Side-chain swaps in a nanobody against Paracholeplasma chorismate mutase

Our starting design is a 116-residue nanobody: EVQLVESGGGLVQAGGSLRLFCAASGFSLSGYGIAWLRQAPGKRREWVALIAIDGYAIYADSVKDRFTISRDNAKNTVSLQMNSLKPEDTAIYFCARRESRNGRLWGQGTQVTVSS

It sits against a mostly helical surface of its target, chorismate mutase from Paracholeplasma: MNKLEQARIIIDDVDQQIAELFKKRMHAVMDVLSHKIENHLPVLDSIREAQMIEKNLSRFNDDSLKAYYESFLKSILDISKAYQEDHYE

Folding the sequences together gives this model.
Amino acid sequence: MNKLEQARIIIDDVDQQIAELFKKRMHAVMDVLSHKIENHLPVLDSIREAQMIEKNLSRFNDDSLKAYYESFLKSILDISKAYQEDHYE
Amino acid sequence: EVQLVESGGGLVQAGGSLRLFCAASGFSLSGYGIAWLRQAPGKRREWVALIAIDGYAIYADSVKDRFTISRDNAKNTVSLQMNSLKPEDTAIYFCARRESRNGRLWGQGTQVTVSS
């Protein structure tokens, strides 16, 4: 098996794990939404989002990937907000 | 015409069960999250449950573990199974879909009356 084929096997395996974690995260996001709906709170919480990004970056132990990881976190937050907005009554 | 129609309401004794249905016509429910809300006389309309596009369900604390929301995309319906009913569950029940940022598509409602 050549290096390209070996790399694709790893990426495919990781993509499956990401998909399961994505579903788990989105279900937790919906549980957060239930609280927001019941308490008449808005979807957007800019302070919480900034705290989440800061927390994850401070514990991310890879300076060369840090900027890419920050973009990933911002994308996940945008996706989570869009999903909540689509379901907020 | 785009419509939601609720059905299945009625009179039931406390501790009993009812199943409500929300039928859509003029559009497919599969593309939307669908909510149930209720309004008792003299009270504000309150959220009861929501079923997400993927079938994940969320509930108000007051109905959690007693009510179950489900969708049947093949029949273009959403249902609300209500168990262990209490007199405080007495209300007109509405299903709703988000239509625009500030707009919602509502049904006419179905009356649920729980006698003690």

Every structure and outcome here comes from computation rather than measurement. Numbering runs sequentially along each chain, not by an antibody scheme.

The binder's CDR2 loop supplies much of the interface. Its L50, A52 and I53 gather around target H87, while D54, Y56 and I58 line the target helix carrying H27, M30, D31 and S34. Framework residues W47 and D61 continue along that helix to target I37 and E38. From CDR3, R98 and R104 reach the backbone at the target's C-terminal end.

Each design is built on the best one so far, called the reference, and compared with it. All swaps are in the binder.

Take L50Y, which replaces the CDR2 leucine resting against target H87. True or false: this design is predicted to bind less tightly than the reference?

Result: True, far less tightly. No reliable binding pose emerges, perhaps because a tyrosine ring is too bulky for the space beside the histidine.

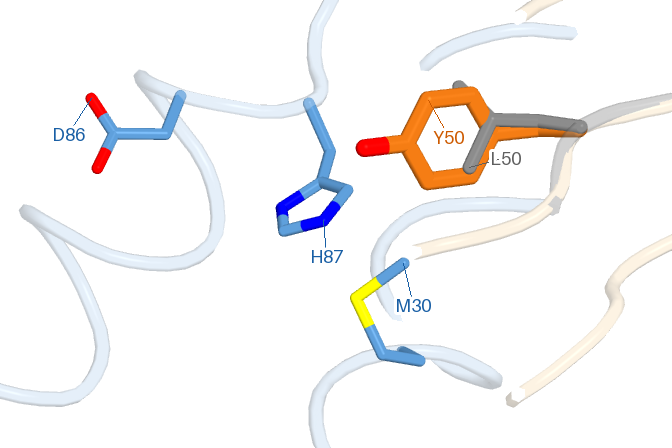
L50Y is overlaid on the earlier pose, with the old side chain gray, the new one orange, and target M30, D86 and H87 blue. In every panel, a dashed line is a polar contact in that particular model; the description keeps to bonds found in a majority of the models.

Now combine L50H, I53H and Y56T. L50 and I53 lie against target H87, and I53 also makes a backbone hydrogen bond to it. Y56 covers target H27, M30 and D31 and hydrogen-bonds to that aspartate. Do these swaps improve recognition?

Result: No, predicted recognition worsens sharply, and the binder's placement becomes uncertain. Threonine probably cannot span the surface that tyrosine covers, but any of the swaps could be responsible.

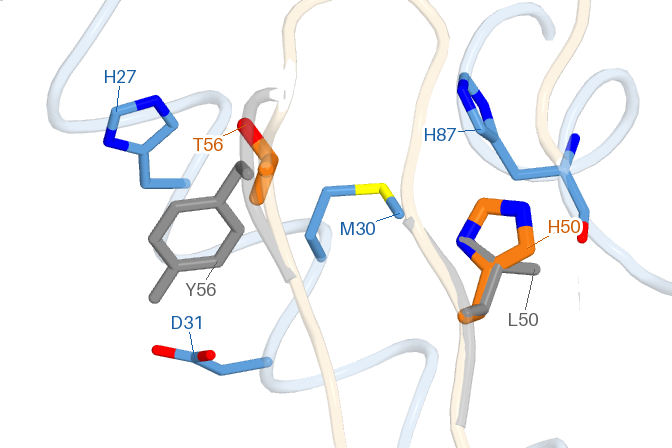
Y56T and L50H are overlaid on the earlier pose beside target H27, M30, D31 and H87.

G33D puts an acid in CDR1 where glycine grazes target H87, L50A shortens the leucine against that histidine, and Y56F removes the hydroxyl from the tyrosine bonded to target D31. Should we worry that this might wreck binding?

Result: Yes, binding is predicted to worsen greatly. Without a dependable pose, we cannot separate the added charge from lost packing or a lost hydrogen bond.

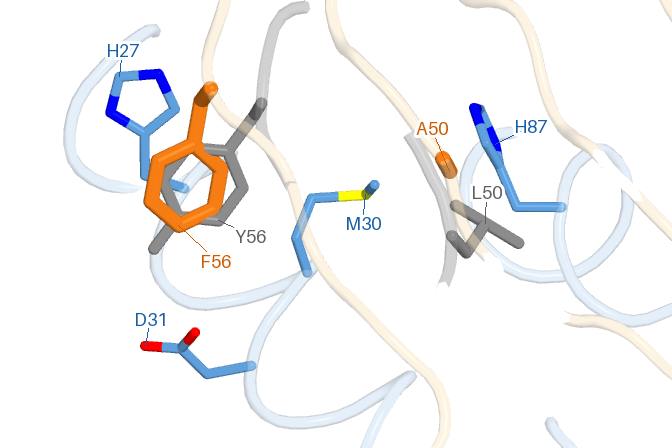
Y56F and L50A appear with target H27, M30, D31 and H87.

R101N exchanges a CDR3 arginine that has no lasting contact with the target for a neutral amide. Would you rate it positive, negative or null for affinity?

Result: Null, most likely, going by the prediction. N101 makes no consistent contact either, which may explain the tolerance. R98 picks up packing against target E85, but the starting design remains the reference.

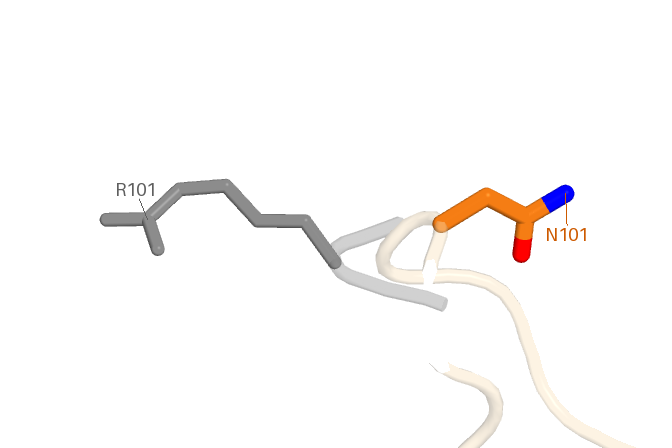
R101N is shown with the old binder overlaid on the new pose and no target residue near enough to draw.

In CDR3, R98 hydrogen-bonds to the backbone of target E85 and Y88. R98K keeps its positive charge on a slimmer side chain. Should we prioritize this swap when choosing binders to make?

Result: Yes, predicted binding rises. K98 keeps the bond to target E85, gives up the one to Y88, and rests against E85 and D86. Lysine may fit this acidic end of the helix more snugly. R98K is carried forward in the new reference.

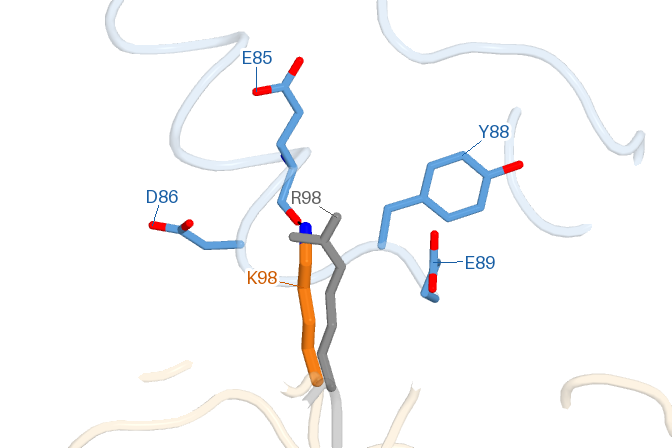
R98K appears with target E85, D86, Y88 and E89.

I58V trims a carbon from the CDR2 isoleucine lying on target M30 and S34. Would this design bind better or worse than the reference?

Result: Neither; it is predicted to be about the same. Valine keeps both contacts, and L50 now touches target M30. A slightly smaller hydrophobic group seems sufficient, but the swap is not kept.

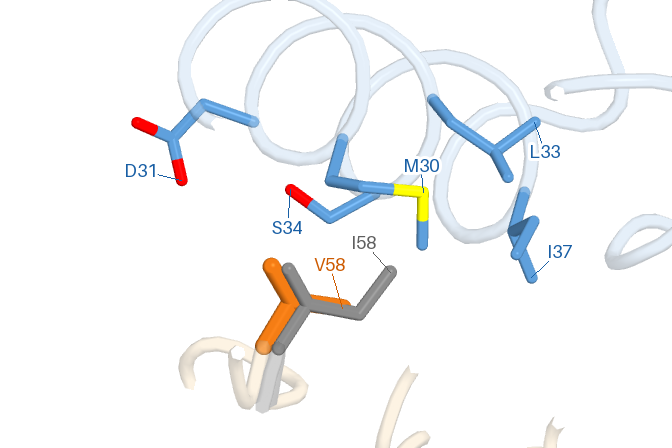
I58V appears with target M30, D31, L33, S34 and I37.

Y56K puts a positive charge where tyrosine covers target H27 and M30 and bonds to the acidic D31. True or false: the modelled design binds less tightly than the reference?

Result: True, by a wide margin, and it has no trustworthy pose. Lysine can pair with aspartate in principle, but a flexible chain is probably a poor substitute for a flat ring against this helix.

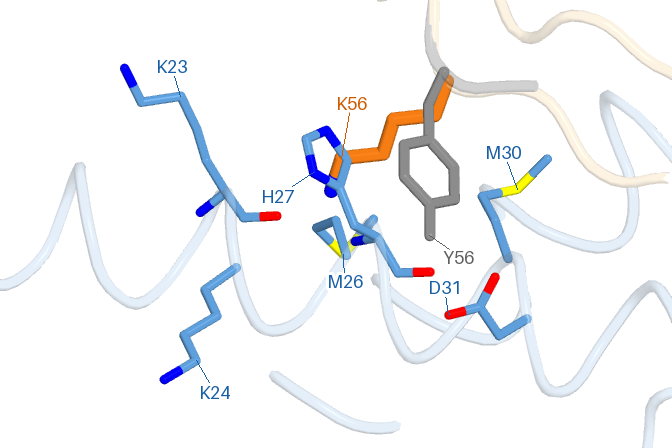
Y56K is overlaid on the earlier pose near target K23, K24, M26, H27, M30 and D31.

Consider G33F, L50F and Y56W. The first two add rings where glycine skims target H87 and leucine leans on it; the third enlarges the ring over target H27, M30 and D31. Does this confer improved recognition?

Result: No, computed recognition is far worse, with no clear bound arrangement. Crowding is a plausible cause, though we cannot assign it to one swap.

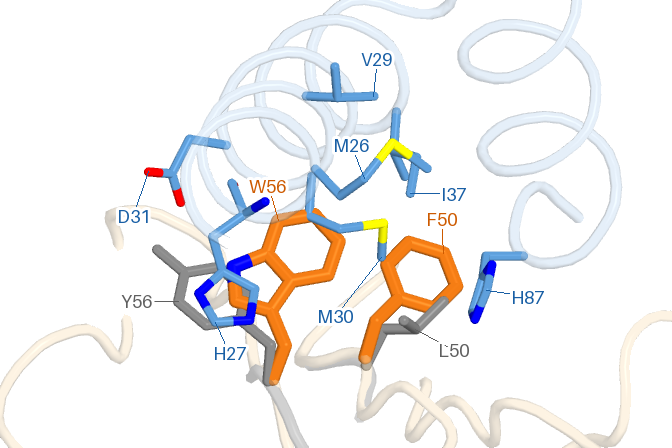
Y56W and L50F are overlaid on the earlier pose among target M26, H27, V29, M30, D31, I37 and H87.

L29I shifts the branch point of a CDR1 side chain that makes no regular target contact. Should we fear for binding?

Result: No, the prediction suggests it leaves binding alone. I29 also stays out of the interface, so this mild change probably goes unfelt there. The reference keeps L29.

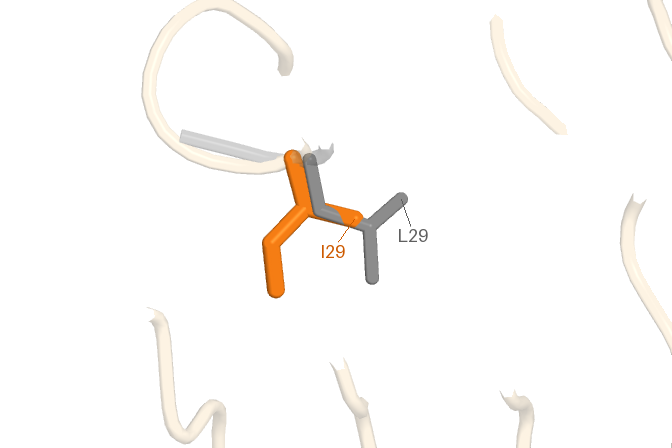
L29I is shown with no target residue close enough to draw.

Now take I53L, Y59W and R104H together. In CDR2, I53 has packing and a backbone hydrogen bond with target H87, while Y59 only brushes target S34. In CDR3, R104 lies against target E89 and bonds to its backbone. Positive, negative or null for affinity?

Result: Negative, most likely; predicted binding falls. L53 touches target Y83 and H87, H104 touches target E89, and W59 remains marginal. Both hydrogen bonds are gone, which may account for the decline, although neither loss is tested alone.

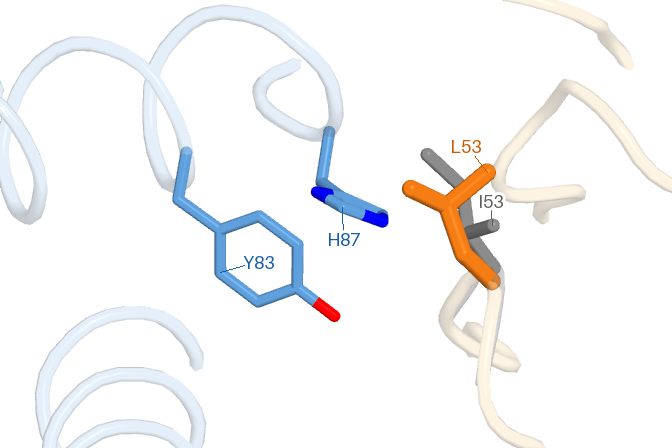
I53L appears with target Y83 and H87.

I58S replaces the hydrophobic side chain on target M30 and S34 with a small polar one. Does it deserve priority?

Result: No, move it down the list; binding is expected to fall. S58 hydrogen-bonds to target S34, and L50 gains contact with target M30, but the packing from position 58 disappears. Since valine is tolerated, that packing seems worth more than the new bond.

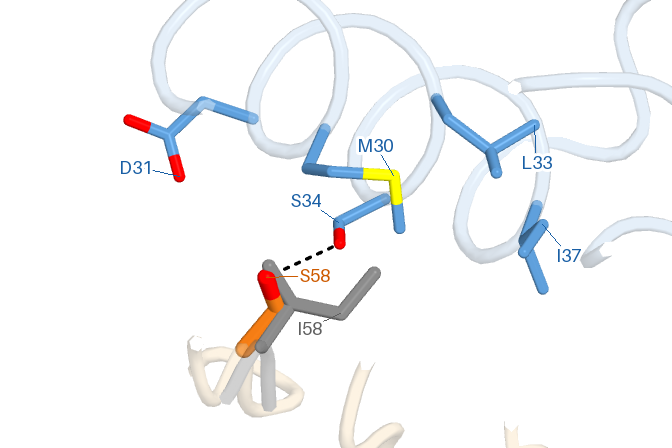
I58S appears with target M30, D31, L33, S34 and I37.

L50Q and A52L change two CDR2 residues resting on target H87, while D54I replaces the aspartate hydrogen-bonded to target H27. Would this design bind better or worse than the reference?

Result: Far worse in the prediction, which cannot place the binder reliably. Isoleucine cannot make a side-chain hydrogen bond, and the other swaps may crowd target H87, but their effects are entangled.

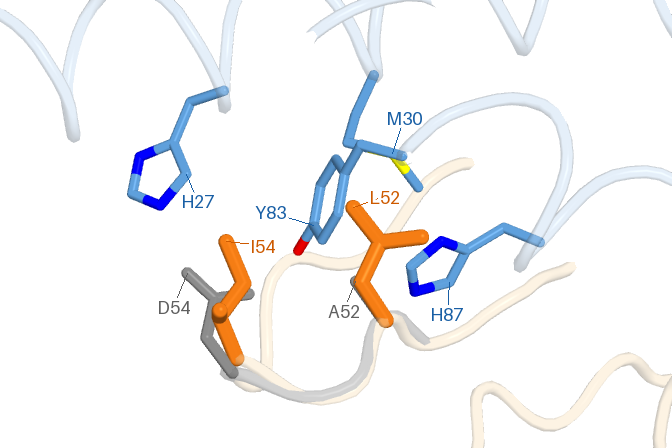
D54I and A52L are overlaid on the earlier pose beside target H27, M30, Y83 and H87.

L50A shrinks the leucine on target H87, I58F sets a ring where isoleucine meets target M30 and S34, and G103I replaces a CDR3 glycine with no persistent contact. True or false: predicted binding is weaker than the reference's?

Result: True, much weaker. No convincing pose is available to explain why. L50A has now appeared in two poor designs, but each time with other swaps, so its own cost is unknown.

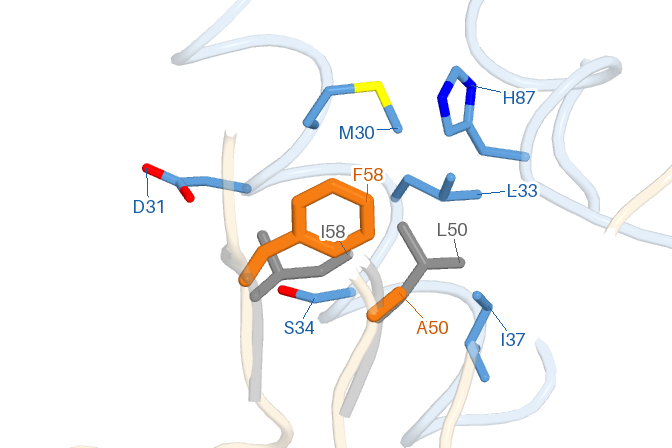
I58F and L50A appear with target M30, D31, L33, S34, I37 and H87.

Try A35P, L50N and R101K. Neither A35 in CDR1 nor R101 in CDR3 consistently touches the target, while L50 rests on target H87. Does the combination improve recognition?

Result: Yes, predicted recognition improves. N50 hydrogen-bonds to the backbone of target H87, W47 gains contact with target E89, and A52 loses its contact with target H87. P35 and K101 stay out of the interface. Asparagine's short amide may have just the reach for that backbone, though proline could also help indirectly, and no swap can take sole credit. All three join R98K in the new reference.

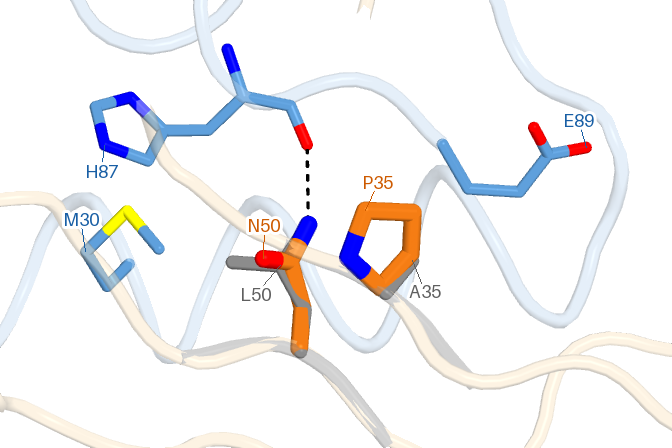
L50N and A35P appear with target M30, H87 and E89.

In this reference, A52 of CDR2 sits against target M30. A52M lengthens it into a flexible hydrophobic chain. Should we worry about binding?

Result: Yes, it is predicted to worsen greatly. M52 reaches target M30, Y83 and H87, but neighbouring I53 loses its backbone hydrogen bond to that histidine. The extra bulk probably nudges the loop out of position, even as it touches more of the target.

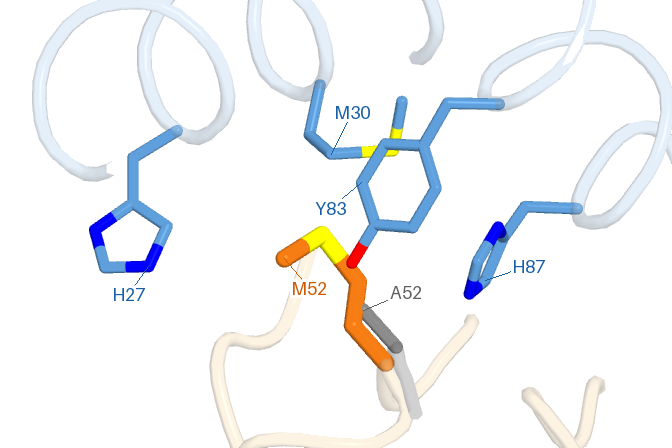
A52M appears with target H27, M30, Y83 and H87.

G33K adds a long, positive side chain where the CDR1 glycine just skims target H87. How would you rate it for affinity: positive, negative or null?

Result: Most likely negative, with a large predicted drop and no well-defined pose. Glycine may matter because it takes up so little room, which also fits the designs containing G33D and G33F.

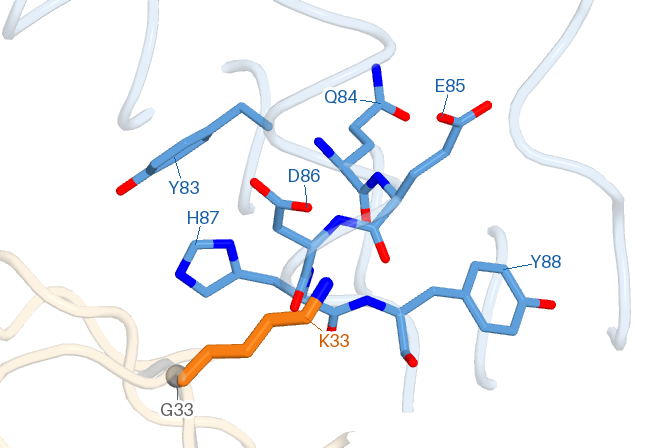
G33K is overlaid on the earlier pose beside target Y83, Q84, E85, D86, H87 and Y88.

Y56R offers a flat, positively charged group in place of the CDR2 ring that covers target H27 and M30 and bonds to D31. Should we prioritize it?

Result: No, expected binding falls steeply, and the pose is unreliable. As with lysine, a possible salt bridge apparently cannot make up for the fit of tyrosine.

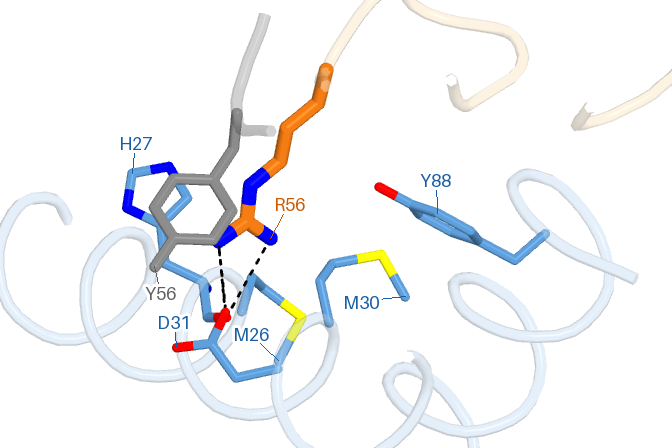
Y56R appears with target M26, H27, M30, D31 and Y88.

I58 now nestles against target M30, L33 and S34. I58W gives this CDR2 position a much larger hydrophobic surface. Would it bind better or worse than the reference?

Result: Much worse, as computed, with no credible placement on the target. The site seems to accommodate isoleucine or valine but to lack room for a large ring, consistent with the design containing I58F.

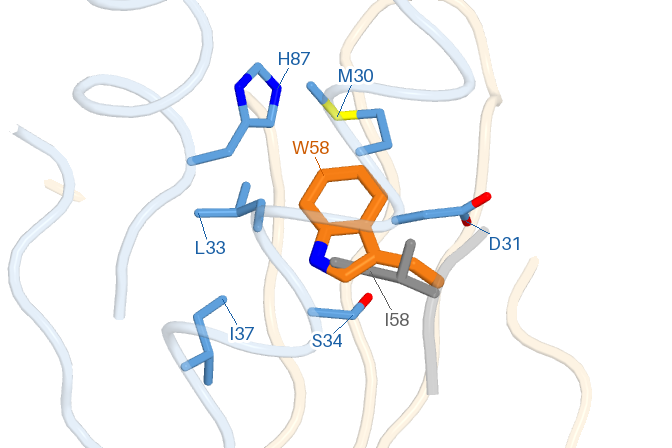
I58W appears with target M30, D31, L33, S34, I37 and H87.

D54S, Y56R and K98A each replace a hydrogen-bonding residue. D54 bonds to target H27, Y56 to target D31 while covering H27 and M30, and K98 to the backbone of target E85. True or false: this design is expected to bind less tightly than the reference?

Result: True, far less tightly, and its position on the target is unresolved. Y56R is very damaging alone, so we learn little about the other two swaps.

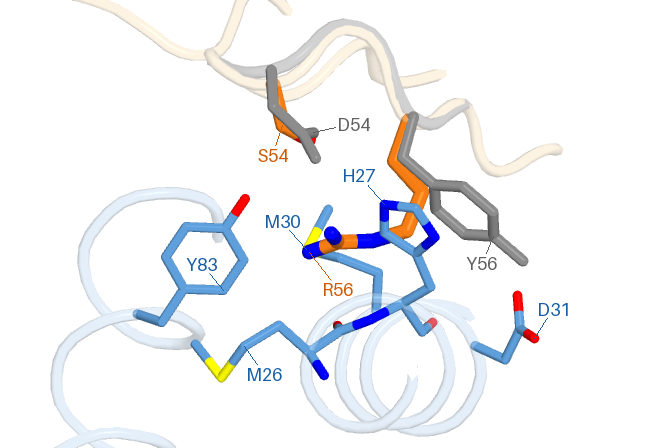
Y56R and D54S are overlaid on the earlier pose near target M26, H27, M30, D31 and Y83.

The best design overall carries A35P, L50N, R98K and R101K: EVQLVESGGGLVQAGGSLRLFCAASGFSLSGYGIPWLRQAPGKRREWVANIAIDGYAIYADSVKDRFTISRDNAKNTVSLQMNSLKPEDTAIYFCARKESKNGRLWGQGTQVTVSS

It is predicted to bind far better than the starting design, although confidence in its modelled interface is only moderate.

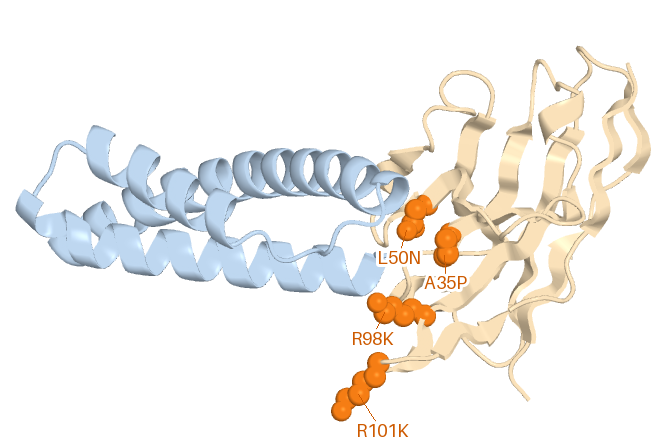
The whole final complex shows the target in pale blue, the binder in pale orange, and the side chains changed from the start as orange spheres.

What, then, does this target want from a binder? Along the target helix from H27 to E38, the predictions favor tyrosine at binder position 56, for packing and a hydrogen bond, and a compact hydrophobic residue, isoleucine or valine, at 58. Binder W47, D54 and D61 also contact this helix, though none is tested alone.

At the target's C-terminal end, the predictions favor hydrogen bonds involving the backbone. Binder K98 bonds to target E85, I53 to target H87, and R104 to target Y88 and E89. N50 adds a bond to target H87, though its support comes only in combination with P35 and K101. Nearby, binder positions 33 and 52 seem best kept small, as glycine and alanine.

The predictions argue against lysine or arginine at 56, serine or a large ring at 58, and added bulk at 33, 50 or 52. They favor side chains that fit the available space and preserve the hydrogen bonds around them.